# Editing a minibinder against a DUF3443 family protein

Target, a DUF3443 family protein from Azorhizobium caulinodans (possibly one domain of it): MPGPPLARPPTFNNGIVIDLPAPAGPGAREVHGTLTFGVGTAGNNQLGRAHLLPLRPDGRFTTLYKGQTITDSYIDSGTESYIFTDPALPRCARVNWAYCMAPETSLQAAVSGGNAAPVDVRFRVGNFEAIRDLKLGAVAGAAVAANGGRSEFVWGAPFFMGRRVSVLIQGMSPPGQPDIKGPLYAFTP

Starting minibinder, 88 residues: MPENELTLTLVYRARDDGDRRQSFRQDVNFEGYGRVDMQIEFDADGKLRVSVRREGSEEPVVKEENVLSDDPEDMLELVLEALEELEE

The two are predicted to dock like this:
Amino acid sequence: MPGPPLARPPTFNNGIVIDLPAPAGPGAREVHGTLTFGVGTAGNNQLGRAHLLPLRPDGRFTTLYKGQTITDSYIDSGTESYIFTDPALPRCARVNWAYCMAPETSLQAAVSGGNAAPVDVRFRVGNFEAIRDLKLGAVAGAAVAANGGRSEFVWGAPFFMGRRVSVLIQGMSPPGQPDIKGPLYAFTP
Amino acid sequence: MPENELTLTLVYRARDDGDRRQSFRQDVNFEGYGRVDMQIEFDADGKLRVSVRREGSEEPVVKEENVLSDDPEDMLELVLEALEELEE
């Protein structure tokens, strides 16, 4: 048990659930959602029909995107945008390392981890310059090009917008579900 | 099933300085720790940084842990250890 013992039930020690609403319009300064400790331990943190994405010990998994196979992709709420290479997408005029789609467009990639079947994930790409000029900090459509055109895919903070994401710690399972074992992300489409 | 008592409001917003990582801020009241300002950040490698500060304190307690560690309590221990250090 960490530190002086608190009467903490073990029901919150297997992971977390992050549940953020989709921002309105092109984005917002902030969004308000929930952070729940524990996965599958109560009525508000059940996995339900979430897609399961088992991870390697380093947190990486495979993304398949327009003929690219990116074996070291990862999810990162600390990165403000998606990062990936797509020569067909228009670059911004001023911020030429970023994508500027008009209108904001839904794209799709597939993700897979371990021996799991790939799962399709829709994501949006809009106008990075407008997002930055308006100082929008919670957006679904911020995307930038990978350095040097590298085959790279980072699922940044926009991935969390309008999505419920559960994180299971390595070696942990939801109660009564031993076949679901971390490290993994689980998320709603 | 009943709602989990450890469900917190999560506010997500960009920082003003442009090169700070995105963070989550929330008020926490757990088992008599009182009100604290807590900030949770994820970095590019999936690590959590938890920063807690007692209201009026000049120095935060900062904990950092990779959520993909093989320690089954790392994430929750990170938060609880930060809260416990505020008692001192």

The site centres on a target strand running from Glu30 to Phe37. The binder's first strand pairs with it through backbone hydrogen bonds, while a binder helix covers a hydrophobic patch that includes target Phe12, Ile16, Phe37 and Ile169.

Every structure and every effect on binding here is computed rather than measured. Each round edits the reference, meaning the best design so far. Residues belong to the binder unless marked as the target's.

## Round 1

Q: What do A14R and D70T do?

A: The predicted effect is neutral, so the starting design remains the reference. Arg14, on the first strand, keeps alanine's contact with target Gly137 and adds a salt bridge to target Glu80. Loop residue Thr70 gains hydrogen bonds to target Ser77 and Gly78. However, the binder shifts and Met75 leaves target Ile16, which may offset these gains.

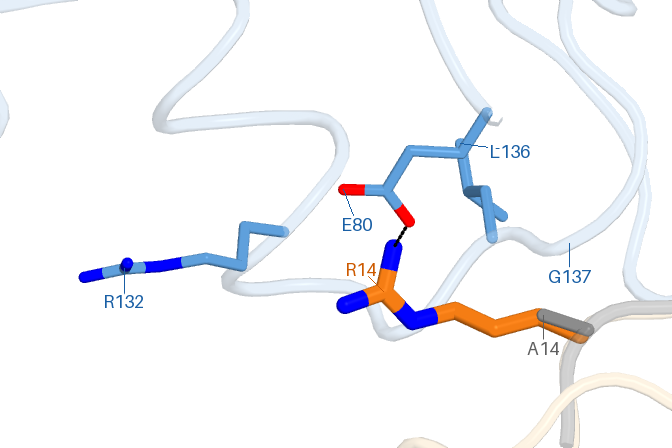
A14R near target Glu80 and Gly137, with the old side chain gray, the new one orange and target residues blue. Each close-up shows one of several predicted models, with close polar atoms joined by dashes; the text follows the consensus of the predictions, so the two can differ.

## Round 2

Q: How do R13V and F42Y fare?

A: They are predicted to be harmless but bring no gain, and neither is kept. Val13 rests against target Glu30 as arginine did. On the third strand, Tyr42 loses phenylalanine's contact with target Ile16. The binder also moves, bringing Asp70 to target Ser77 but close to the like-charged target Asp76.

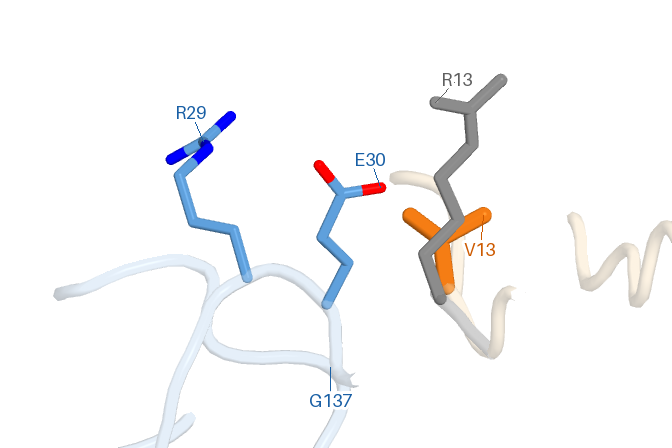
R13V beside target Arg29 and Glu30.

## Round 3

Q: What follows from T7V and E81W?

A: The variant comes out level in the prediction, and the reference stands. Valine lacks the hydroxyl of Thr7, and the hydrogen bonds to target Thr36 and Asn44 disappear, suggesting they are dispensable here. Helix position 81 makes no lasting target contact with either side chain.

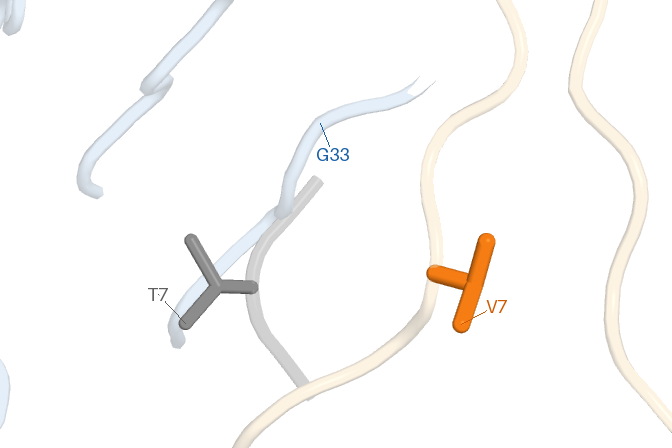
T7V near target Gly33, with the old binder overlaid on the new pose.

## Round 4

Q: What is the effect of T9N with R13Q?

A: The predicted effect is positive, and both edits are kept. Their own contacts change little: position 9 still grazes target Gly33, and position 13 still lies against target Glu30. The binder resettles, however, and on its second strand Arg20 meets target Glu80, Gln22 hydrogen-bonds to target Ser77, and Phe24 reaches target Leu35. That may explain the gain, though neither edit can be credited alone.

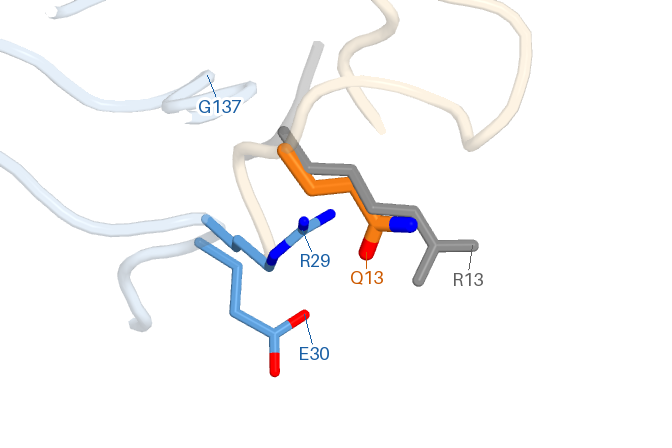
R13Q beside target Arg29 and Glu30.

## Round 5

Q: How does a variant with E5S and P72A compare?

A: It is a better predicted binder and becomes the reference. In the opening loop, Ser5 hydrogen-bonds to target Asn44, where glutamate had no stable partner. In the helix, Ala72 touches target Ile16 and Val167 as proline did. Elsewhere, Tyr12 reaches target Leu20, and Ala14 gains a backbone bond to target Gly137. The two small side chains may let the binder seat more closely.

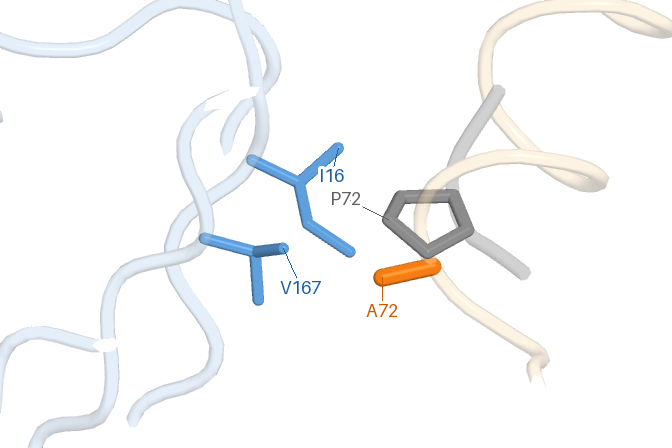
P72A against target Ile16 and Val167.

## Round 6

Q: What does A14K do alone?

A: The prediction is essentially unchanged, so alanine stays. Lys14 trades the backbone bond and packing at target Gly137 for a backbone bond to target Arg29. It forms no salt bridge with target Glu80, so a positive charge alone does not secure that pairing.

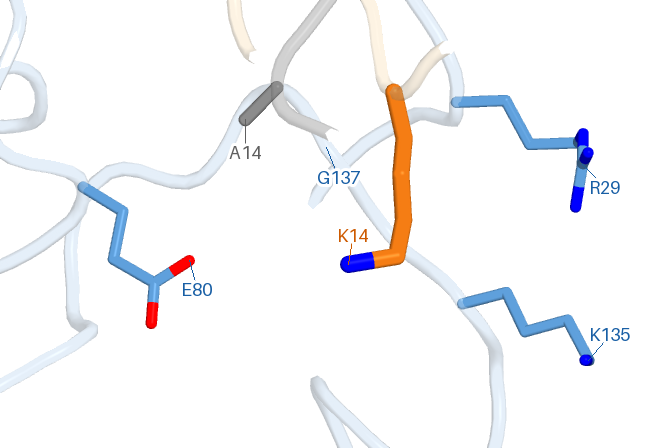
A14K among target Arg29, Glu80 and Gly137.

## Round 7

Q: What happens with N4H, L6A and E77V?

A: The variant comes out behind in the prediction and is dropped. Loop residue Ala6 keeps the backbone bond to target Phe37 but cannot reach target Phe12 as leucine did. His4 packs against target Thr11 and Phe12, giving up a hydrogen bond to the former, and helix position 77 stays off the interface. Ala14 also loses its bond to target Gly137. Thinner hydrophobic packing at position 6 is a plausible cause, but is not isolated.

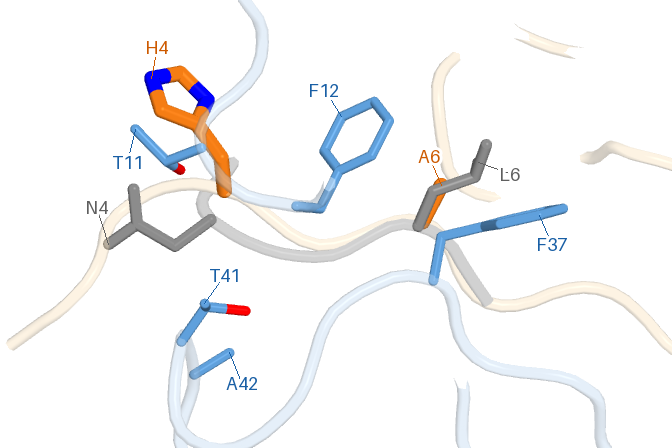
N4H and L6A near target Thr11, Phe12 and Phe37.

## Round 8

Q: How do L8F and E73D affect the design?

A: They are predicted to be harmful and are discarded. Phe8 keeps leucine's strand pairing and its contact with target Phe37, and adds packing against target Leu35. In the helix, Asp73 still touches target Ile169. Yet the binder shifts, and Ala14 loses its bond to target Gly137. The ring may be too bulky for this spot.

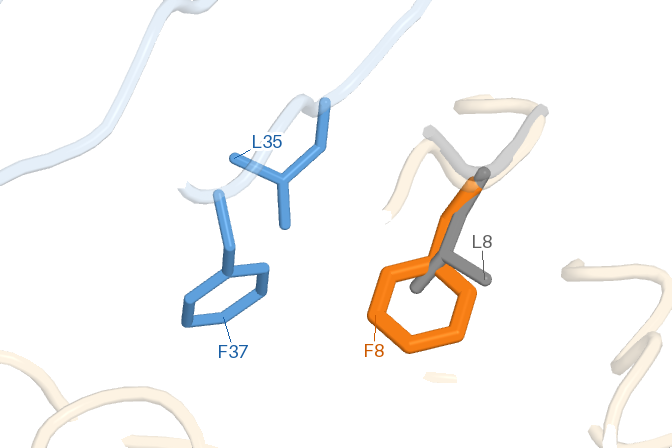
L8F beside target Leu35 and Phe37.

## Round 9

Q: What comes of L76D and L80A?

A: The predicted effect is strongly negative, and the reference holds. In the reference helix, Leu76 lies against target Asn13 and Phe37, while Leu80 only brushes target Leu6 and Pro10. The variant cannot be placed reliably, so its contacts are unknown. The cost of burying a charged aspartate beside target Phe37 is a likely explanation, although L80A may contribute.

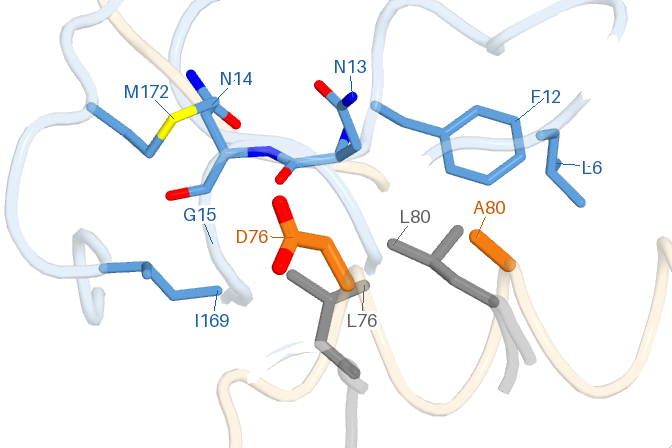
L76D and L80A overlaid on the earlier pose, near target Leu6, Phe12 and Asn13.

## Round 10

Q: What do N9E, L10H and L68R do together?

A: They come out ahead in the prediction, and all are carried forward. Glu9 hydrogen-bonds to target His32, a suitable donor for a carboxylate, whereas asparagine only skimmed target Gly33. His10 preserves leucine's strand pairing and its packing with target Leu20 and Thr34. Loop position 68 loses a faint contact with target Asp76. Meanwhile Pro2 and Glu3 gain backbone bonds to target Gly43. The additions may outweigh the bonds lost from Ser5 and Ala14.

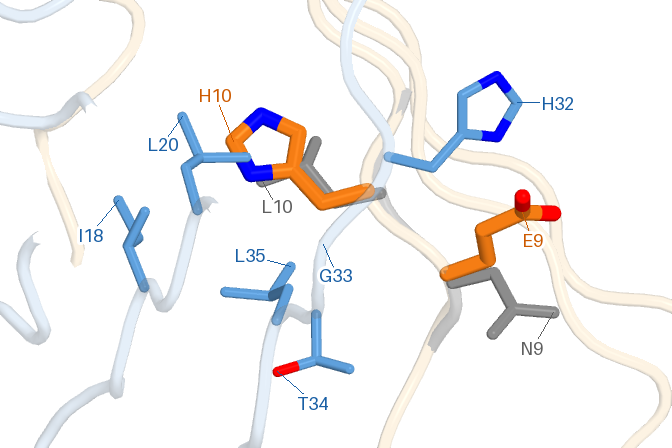
L10H and N9E near target Leu20, His32 and Thr34.

## Round 11

Q: Where do L6V and V11M leave the design?

A: It is a poorer predicted binder, so neither edit stays. Val6 still touches target Phe12 and Phe37, and Met11 lies against target His32 as valine did. The larger change is at the binder's N-terminus, which lets go of target Ala42 and Gly43 while Asn4 and Ser5 gain contacts. That rearrangement may be the cost, since contacts at the edited positions do not explain it.

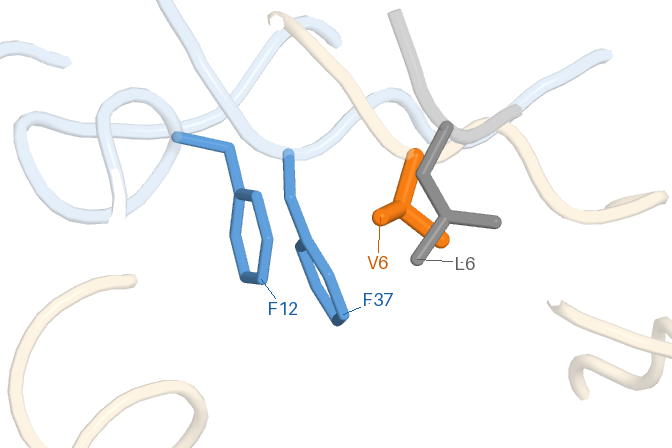
L6V against target Phe12 and Phe37.

## Round 12

Q: What results from A14R, R20L, Q22N and D70T?

A: The set is predicted to be helpful and enters the reference. Arg14 keeps alanine's backbone bond to target Arg29, adding a salt bridge to target Glu80 and a hydrogen bond to the backbone of target Leu136. On the second strand, Leu20 exchanges arginine's bond to target Gly78 for packing against target Glu80 and Gly137, and Asn22 loses glutamine's bond to target Ser77. Thr70 makes lighter contact than aspartate but removes a negative charge beside target Asp76.

A14R and D70T are neutral together in round 1, so the gain probably depends on the accompanying edits or the changed reference.

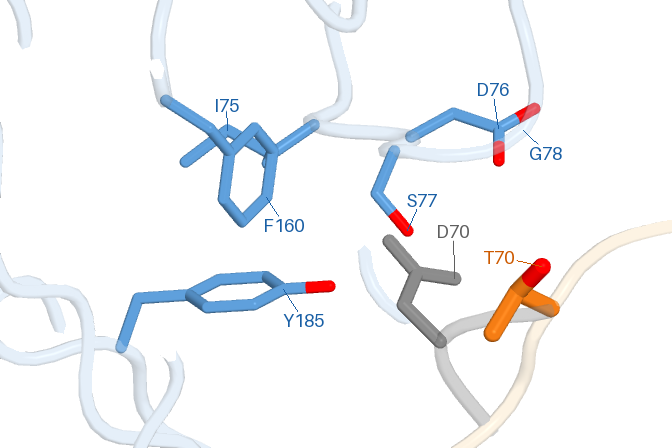
D70T near target Asp76, Ser77 and Gly78.

## Round 13

Q: How do R14W and L80V turn out?

A: The predicted effect is negative, and both are set aside. Trp14 keeps backbone pairing with target Arg29 and leans on target Lys135 and Gly137, but loses the bonds to target Glu80 and Leu136. Val80 touches target Arg8 instead of target Leu6 and Phe12. Losing arginine's polar network probably matters, as may the shorter helix side chain.

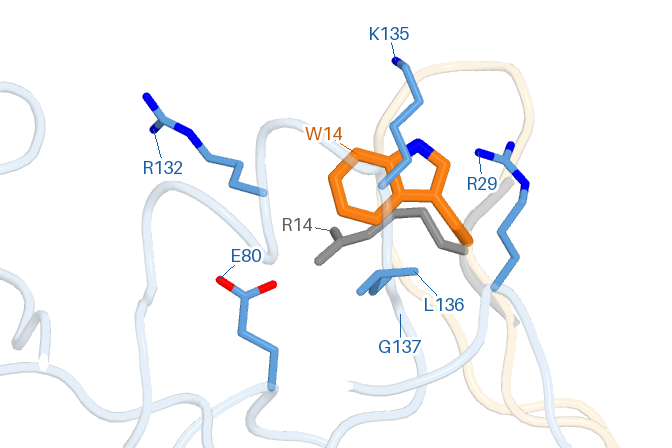
R14W among target Glu80, Lys135 and Leu136.

## Round 14

Q: What does Y12L do alone?

A: It gives a better predicted binder and is kept. Tyr12 reaches target Gly137, Ala138, Ala157 and Met161. Leu12 gives up those contacts and packs against its strand partner, target Val31, with the backbone bond intact. Asn22 also gains a bond to the backbone of target Ser77. The credit belongs to this edit, perhaps because a compact aliphatic side chain fits more easily than a long ring with a polar tip.

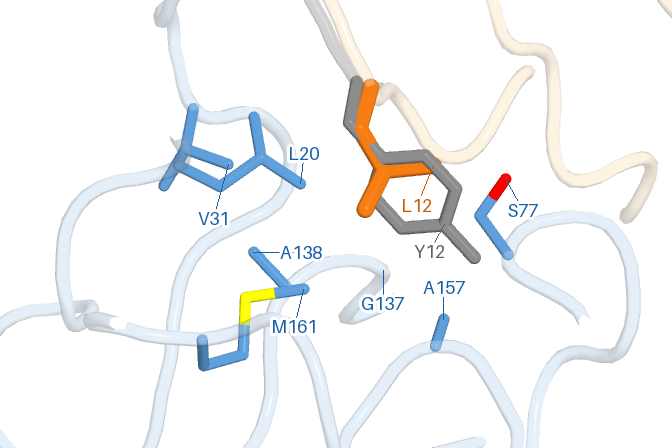
Y12L among target Val31, Ala157 and Met161.

## Round 15

Q: What is the outcome of N4D, L8F and Q13R?

A: The variant comes out far behind in the prediction and is rejected. Asp4 still touches target Asn44, and Phe8 retains leucine's contacts. Arg13 replaces a hydrogen bond to target Glu30 with a salt bridge, but sits near the positive target Arg29. Leu12 loses its packing with target Val31, and Leu76 with target Gly15 and Ile169. Crowding by Phe8, as suspected in round 8, and charge repulsion may both contribute.

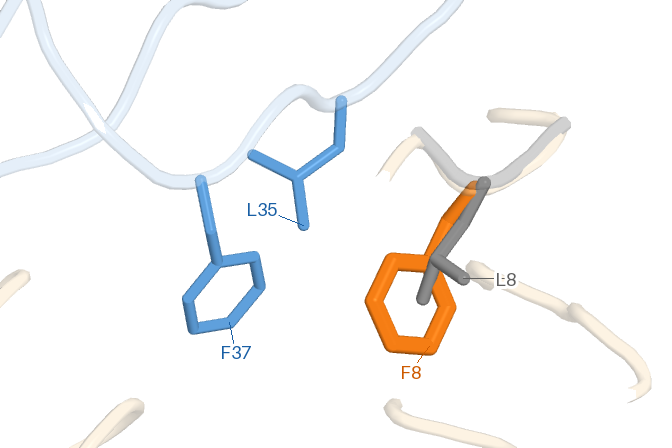
L8F next to target Leu35 and Phe37.

## Round 16

Q: What changes with E3Q and E73K?

A: The pair is predicted to be harmful, leaving the reference in place. Gln3 loses the backbone bonds that tie Glu3 to target Gly43 and Asn44. Lys73 touches target Ile169 as glutamate did, but Leu76 loses that contact. A looser N-terminus may be responsible, though the charge reversal on the helix cannot be excluded.

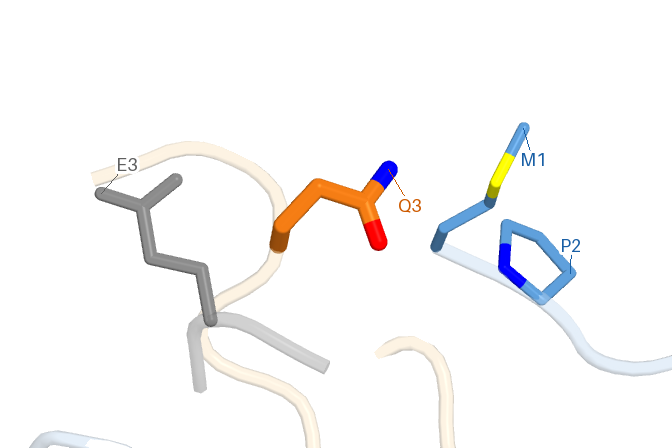
E3Q near target Met1 and Pro2, with the old binder overlaid on the new pose.

## The resulting design

The best design comes from round 14 and is a far better predicted binder than the start, with a confidently modelled interface. It carries E5S, T9E, L10H, Y12L, R13Q, A14R, R20L, Q22N, L68R, D70T and P72A.

Final sequence: MPENSLTLEHVLQRRDDGDLRNSFRQDVNFEGYGRVDMQIEFDADGKLRVSVRREGSEEPVVKEENVRSTDAEDMLELVLEALEELEE

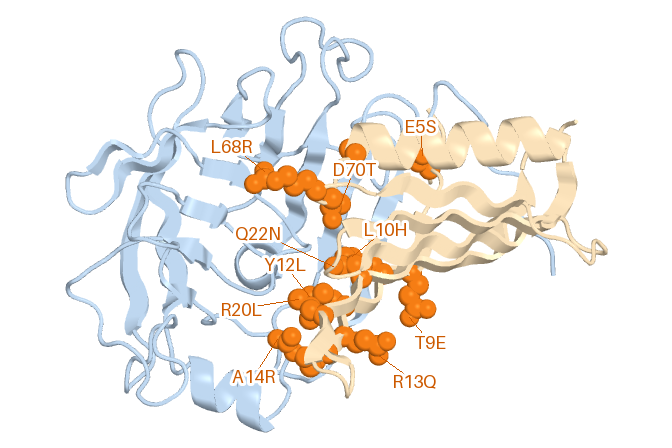
The whole final complex, with the target pale blue, the binder pale orange and side chains that differ from the start as orange spheres.

## What this target wants

The predictions favor extended backbone pairing, from binder positions 6, 8, 10, 12 and 14 to target Phe37, Leu35, Gly33, Val31 and Arg29, with Pro2 and Glu3 anchored at target Gly43.

They favor medium-sized aliphatic side chains at the hydrophobic contacts: leucines at 6, 8 and 76 around target Phe37, and leucine rather than tyrosine at 12. Small Ala72 suffices against target Ile16 and Val167. The favored polar pairings are Glu9 with target His32, Gln13 with target Glu30, and Arg14 with target Glu80, alongside an uncharged residue at 70 near target Asp76.

The predictions argue most strongly against variants with aspartate at 76 or phenylalanine at 8, and also against those with a smaller side chain at 6, tryptophan at 14 or a detached N-terminus. Apart from leucine at 12, these preferences are inferred from edits made in groups.